The surface this nanobody covers on its target, a bacterial mRNA interferase, runs from an exposed loop, across a strand and the loop that follows it, to one face of a helix. Leucines and prolines give it a nonpolar middle, with polar and charged side chains around the edges.

The target sequence is: MRRGDVVLANLDPTIGVEIKKTRPVIVLSNDSINQLSQLVVVVPLTKNVAHLSPSHALIPKGIARLSFASKVVTEQIKAVDKRRLVKRLGSLPPGLLAEVERALKNTLAFP

The starting nanobody is: QLQLVESGGGLVQPGGSLRLSCEASGSTFSNLELAWYRQAPGKQRELVAWISNRGTTVYADSVKGRFTISRDNAKNTVYLQMNSLRPEDTAIYYCAAVDGASPEAEDHWGKGTPVTVSS

Here is the predicted structure of the unmutated complex.
């Protein structure tokens, strides 16, 4: 499990508008956390690509074997137990990981 | 309504070059996320290159260093410069876009332009 991996994860149970069900997530925790902790930090993907904002990034269809163009919803960043992780789908190229990082900086109000 | 029209395909010898163009209409071009996909006979459609509305690019490993995606917002056009072409680059090339500013942002596809690399 490495930073930038796209992994299928079970996100249930959830409350409200939290992205739910089993779906792709991107691993964003550093590789020390990924190796040593029972938790990883992830951001979820949705195939509903409407209403893109600066807190979002788009992953084209075909990256990491994704069947649909997908929206990265960085405002729903969360820590999850590794037992939620079902299957590695692939990884983001560096340019797309940089787009996710840009979107996350917007969400967290970093310069 | 967003429309995408590809051009520039054709027959070329191995080692040759082609430049594909895709002109977009019916949307604000600077908001578009743009890509080139290709589909060889009997194969699945695959991503070739992508360019974000901010100019960030991603390439398939098989074309890295040989192909360049670029955009000209003044001409509402995205390009794919294909150099050092190989027979395995033979495919129908499709332009694709997502208008992320649209409340109904969906993948939009052109009809494709065929490229044949053969001696």

All structures and binding effects here are computed, and only experiments could confirm them. Residues are numbered sequentially along each chain, without an antibody numbering scheme.

At the start, the binder's CDR2 loop lies against the target helix carrying Leu96 and Glu99, its CDR1 reaches target Leu58 on the strand, and its CDR3 follows the target loop from Val49 to Leu52. Each design makes one change to the parent, meaning the best design so far, and is compared with it.

## Design 1: Asp107Trp

Asp107Trp, in CDR3, makes the nanobody less likely to bind, by the model. The aspartate only grazes target Ala69, and with tryptophan the binder has no reliable predicted placement. A large ring may be a poor substitute for a small charged group at the rim, though so light a contact explains little.

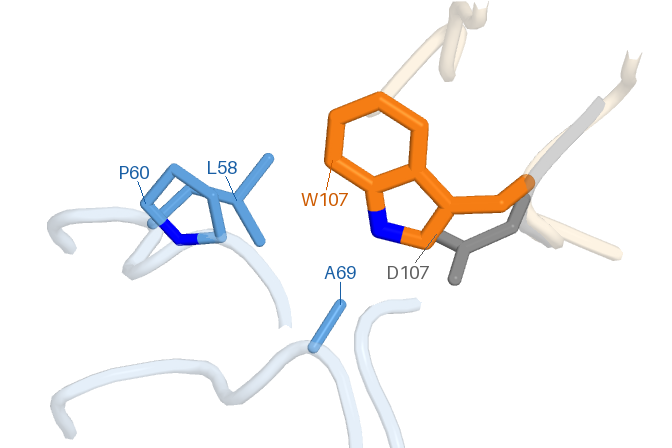
Asp107Trp, with the old side chain in gray, the new one in orange, and target Leu58, Pro60 and Ala69 in blue. Throughout, dashed lines are the polar contacts of just the one model drawn; some don't hold up in repeat predictions, and the text doesn't count them.

## Design 2: Glu33Val

With Glu33Val in CDR1, the modelled interaction gets weaker. Glutamate rests against target Leu58, so a nonpolar replacement looks reasonable, yet the valine design cannot be positioned with confidence. Valine branches close to the backbone and may have the wrong shape for this spot.

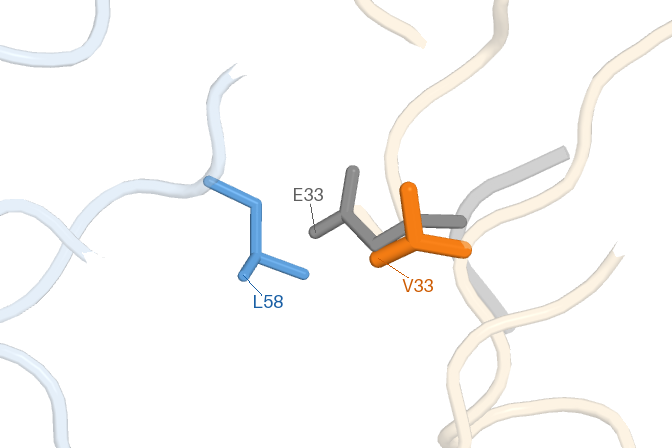
Glu33Val beside target Leu58.

## Design 3: Trp50Asp

The CDR2 change Trp50Asp is computed to be strongly unfavorable. Tryptophan spreads across target Pro60, Leu96 and Glu99, and without it the binding geometry becomes uncertain. Aspartate probably costs twice, removing nonpolar surface and bringing a negative charge near Glu99.

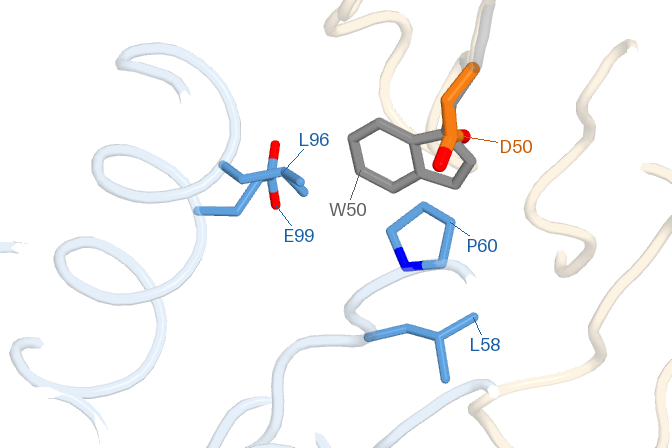
Trp50Asp laid onto the parent's pose, with target Leu58, Pro60, Leu96 and Glu99.

## Design 4: Ala105Tyr

Ala105Tyr, in CDR3, weakens the modelled interaction. The parent's alanine sits against target Val49, while the tyrosine design yields no dependable arrangement. There may be too little room for a ring so close to the target loop.

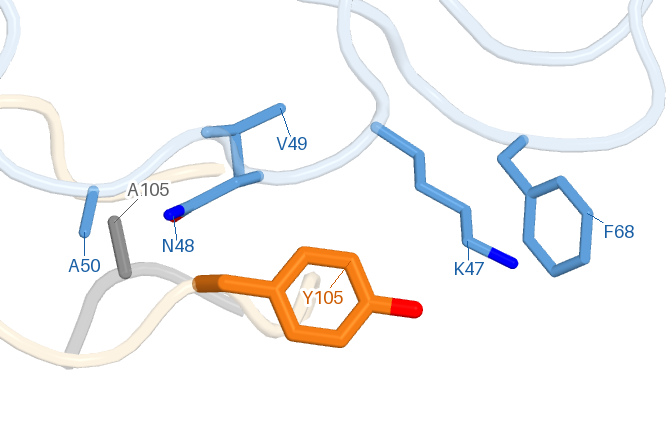
Ala105Tyr overlaid on the parent's pose, with target Lys47, Asn48, Val49, Ala50 and Phe68.

## Design 5: Pro103Gly

Pro103Gly, also in CDR3, leaves predicted binding about the same, and the parent keeps proline. Both residues just brush target Ala50 and His51. Proline restricts the backbone and glycine frees it, so rigidity here seems to matter little.

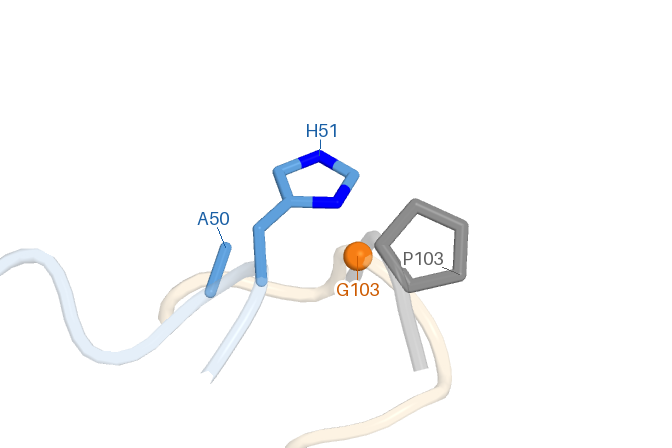
Pro103Gly near target Ala50 and His51.

## Design 6: Val58Gly

By the model, Val58Gly in CDR2 is far less likely to bind. The binder's valine nestles against target Pro93, Gly95 and Leu96, where the helix begins, and the glycine design has no well-defined placement. Removing the side chain presumably leaves this nonpolar patch uncovered and may also loosen the binder's backbone.

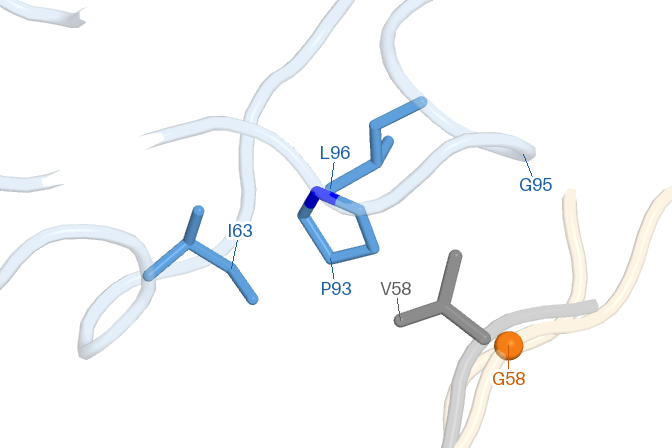
Val58Gly laid onto the parent's pose, with target Ile63, Pro93, Gly95 and Leu96.

## Design 7: Gly100Met

In CDR3, Gly100Met is computed to be unfavorable. The glycine's backbone hydrogen-bonds to that of target Leu52, whereas the methionine complex is too uncertain to interpret. Such a close approach may depend on glycine's small size or its unusual range of backbone angles.

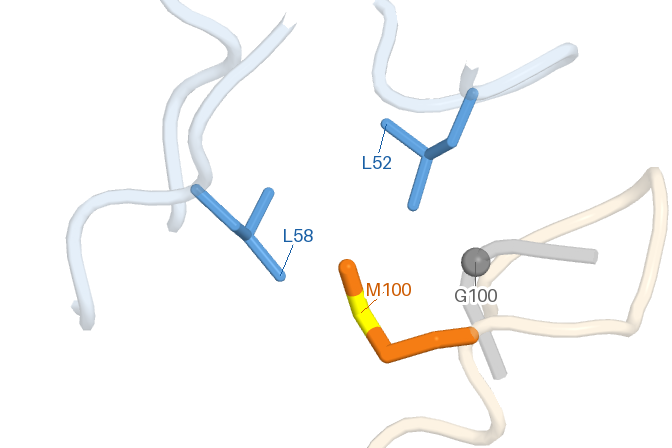
Gly100Met with target Leu52 and Leu58.

## Design 8: Glu33Tyr

With Glu33Tyr in CDR1, the modelled interaction gets much stronger, and this design becomes the parent. Glutamate meets target Leu58 alone, while tyrosine lies against both Leu52 and Leu58. Binder Ser102 also gains a backbone hydrogen bond to target His51. An aromatic ring suits neighboring leucines, but removing a charge from beside them could equally account for the gain.

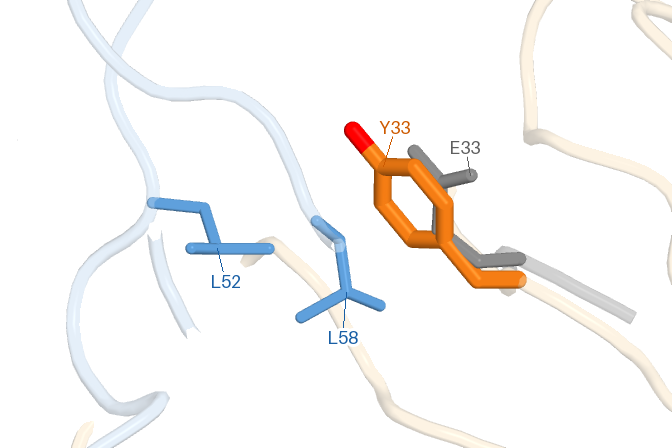
Glu33Tyr with target Leu52 and Leu58.

## Design 9: Val98Leu

Val98Leu, in CDR3, is computed to be about neutral and is not kept. Leucine touches target Val49 and Leu58 just as valine does, while the backbone bond between binder Ser102 and target His51 disappears. The site appears to accept a larger aliphatic group without rewarding it.

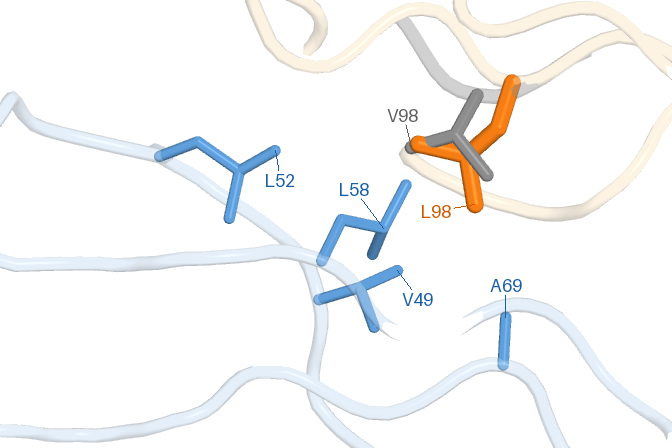
Val98Leu among target Val49, Leu52, Leu58 and Ala69.

## Design 10: Glu106His

The CDR3 change Glu106His makes binding more likely, by the model, and is carried forward. Both glutamate and histidine make only glancing contact with target Val49, so the contacts do not explain the improvement.

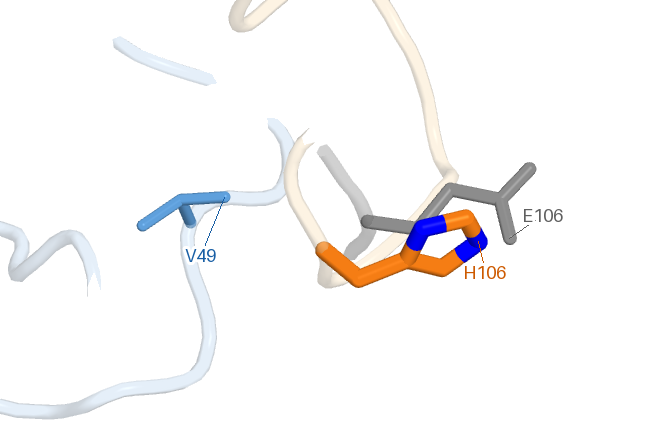
Glu106His near target Val49.

## Design 11: Arg54Trp

The modelled interaction gets weaker with Arg54Trp in CDR2. The binder's arginine lies against target Arg102, bringing positive charges close together. Tryptophan keeps the contact and removes that apparent repulsion, so the loss is not obvious from the contacts. Arginine's flexibility may help, as may its attraction to target Glu99, its salt-bridge partner in the starting design.

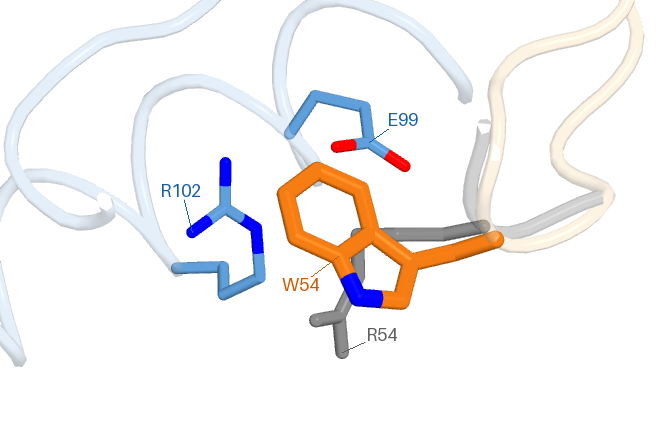
Arg54Trp with target Glu99 and Arg102.

## Design 12: His106Met

His106Met is computed to be unfavorable, so histidine stays in CDR3. Methionine, like histidine, merely skims target Val49. The contacts again offer no explanation, but being uncharged does not seem to be all this position needs.

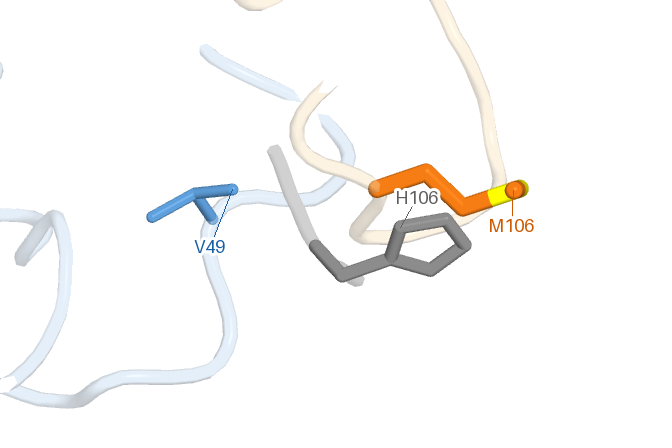
His106Met near target Val49.

## Design 13: Trp50Phe

Trp50Phe, in CDR2, strengthens the modelled interaction and gives a new parent. Phenylalanine retains tryptophan's contacts with target Pro60 and Leu96 and adds Leu58. Elsewhere, binder Ser52 gains a hydrogen bond to target Glu99, and binder Ala105 forms a backbone hydrogen bond with target Val49. The smaller ring may let the surfaces settle together while preserving the nonpolar cover that aspartate cannot supply.

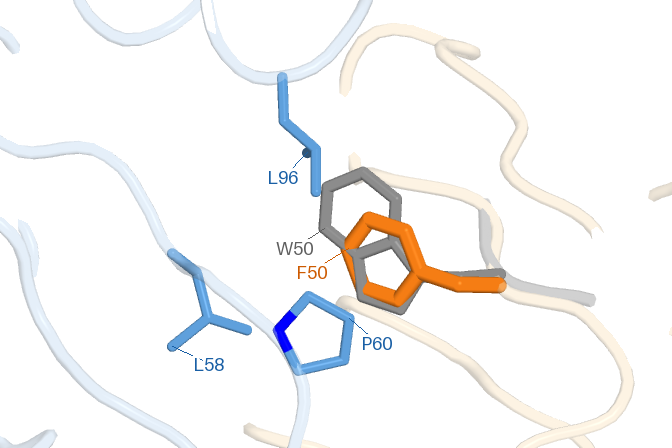
Trp50Phe with target Leu58, Pro60 and Leu96.

## Design 14: Val58Ile

By the model, Val58Ile in CDR2 is about as likely to bind as the parent, which keeps valine. Isoleucine holds the contacts with target Pro93 and Leu96 and also reaches Gly95. Together with the glycine result, this suggests that the patch needs a nonpolar side chain and that valine is already large enough.

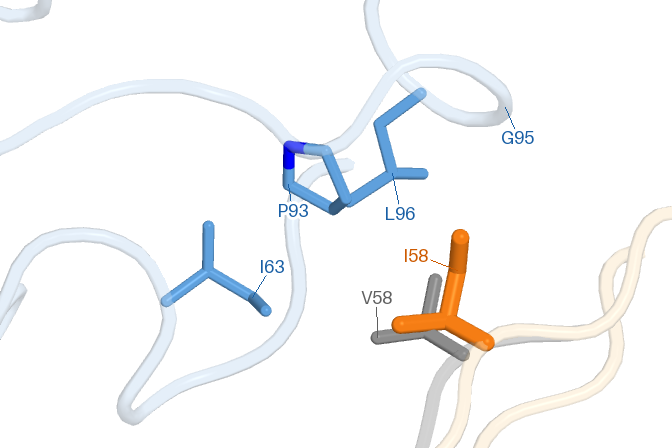
Val58Ile with target Ile63, Pro93, Gly95 and Leu96.

## Design 15: Pro103Lys

Pro103Lys hardly moves the modelled interaction and is set aside. In this parent's CDR3, proline rests on target His51, whereas lysine only brushes Ala50 and His51. Binder Asp107 meanwhile settles against target Ala69, perhaps compensating. As with glycine, the position looks tolerant.

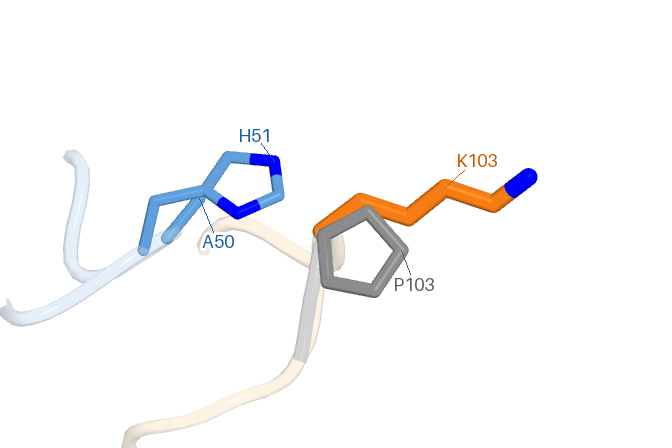
Pro103Lys near target Ala50 and His51.

## Design 16: Ala105Asp

The computed effect of Ala105Asp in CDR3 is roughly neutral, and alanine remains. Aspartate keeps the contact with target Asn48 but loses the backbone hydrogen bond to Val49. That bond appears dispensable, and given the tyrosine result, size may matter more here than polarity.

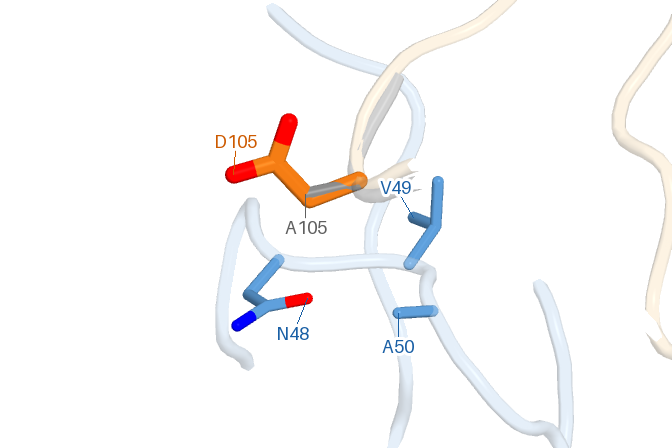
Ala105Asp with target Asn48, Val49 and Ala50.

## Design 17: Asp107Leu

Asp107Leu, in CDR3, leaves the nanobody less likely to bind, by the model. Aspartate lightly touches target Val49 and Ala69, while leucine leans on target Lys61, as binder Trp109 now does too. In exchange, binder Phe50 loses target Leu58, and binder Ala105 loses both its Asn48 contact and its backbone bond to Val49. New packing at the rim seems to disturb more useful contacts elsewhere, and aspartate stays.

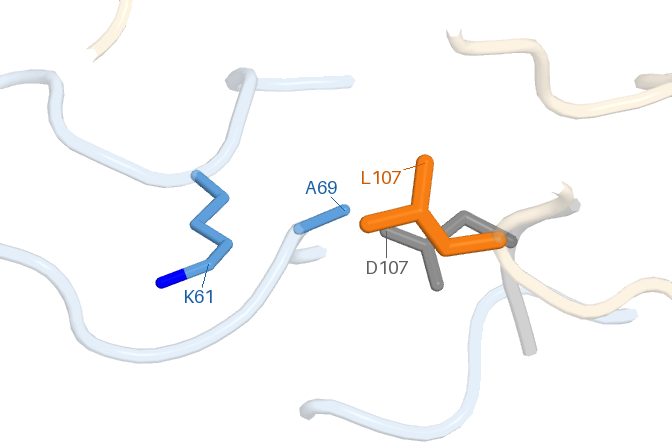
Asp107Leu with target Lys61 and Ala69.

## Design 18: Tyr33Asn

With Tyr33Asn in CDR1, the modelled interaction is about as strong as before, and the parent keeps tyrosine. Asparagine contacts target Leu58 but no longer Leu52. Binder Arg54 comes to rest against target Glu99, while binder Pro103 loses its packing with target His51. At least in this parent the ring is not essential, which suggests that tyrosine's earlier gain owes something to the removal of glutamate.

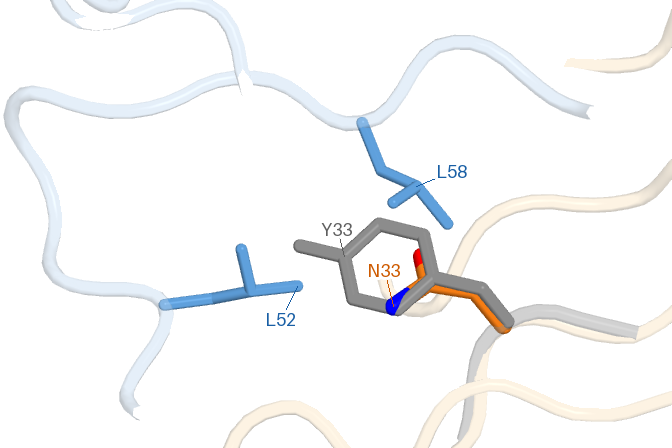
Tyr33Asn with target Leu52 and Leu58.

## The best design

The best design overall is design 13, which combines Glu33Tyr, Glu106His and Trp50Phe. By the model it is far more likely to bind than the start, and its interface is predicted with confidence.

Its sequence is: QLQLVESGGGLVQPGGSLRLSCEASGSTFSNLYLAWYRQAPGKQRELVAFISNRGTTVYADSVKGRFTISRDNAKNTVYLQMNSLRPEDTAIYYCAAVDGASPEAHDHWGKGTPVTVSS

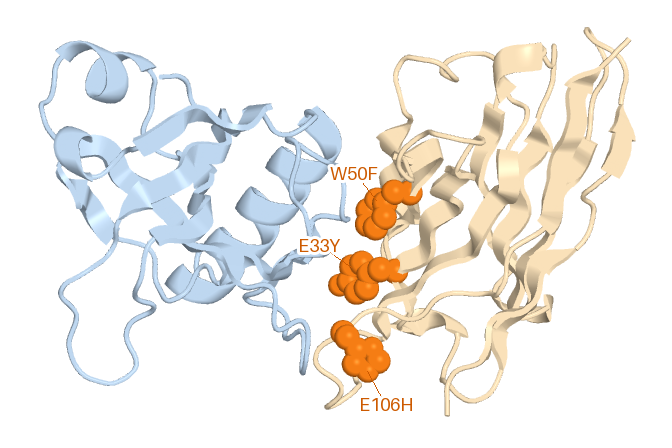
The whole final complex, with the target in pale blue, the binder in pale orange, and the changed side chains Tyr33, Phe50 and His106 as orange spheres.

## What this target wants

The predictions favor well-fitted nonpolar cover over target Leu58, Pro60, Pro93 and Leu96. On the binder, that means an aromatic ring at position 50, preferably phenylalanine, with valine or isoleucine at 58 and valine or leucine at 98. Binder position 33 does best with an uncharged side chain bearing a polar group, such as tyrosine or asparagine.

Around this center, binder Ser52 and Thr56 hydrogen-bond to target Glu99, and framework Tyr37 to the backbone of target Lys61, although no design tests these positions. CDR3 follows the target loop through backbone hydrogen bonds. There the predictions favor glycine at 100, a small residue at 105 and, for unclear reasons, histidine at 106, while 103 is permissive.

The largest computed penalties come from putting aspartate at binder position 50 or removing the side chain at 58. The predictions also argue against valine at 33 and against large hydrophobic replacements at the rim positions 54, 105, 106 and 107.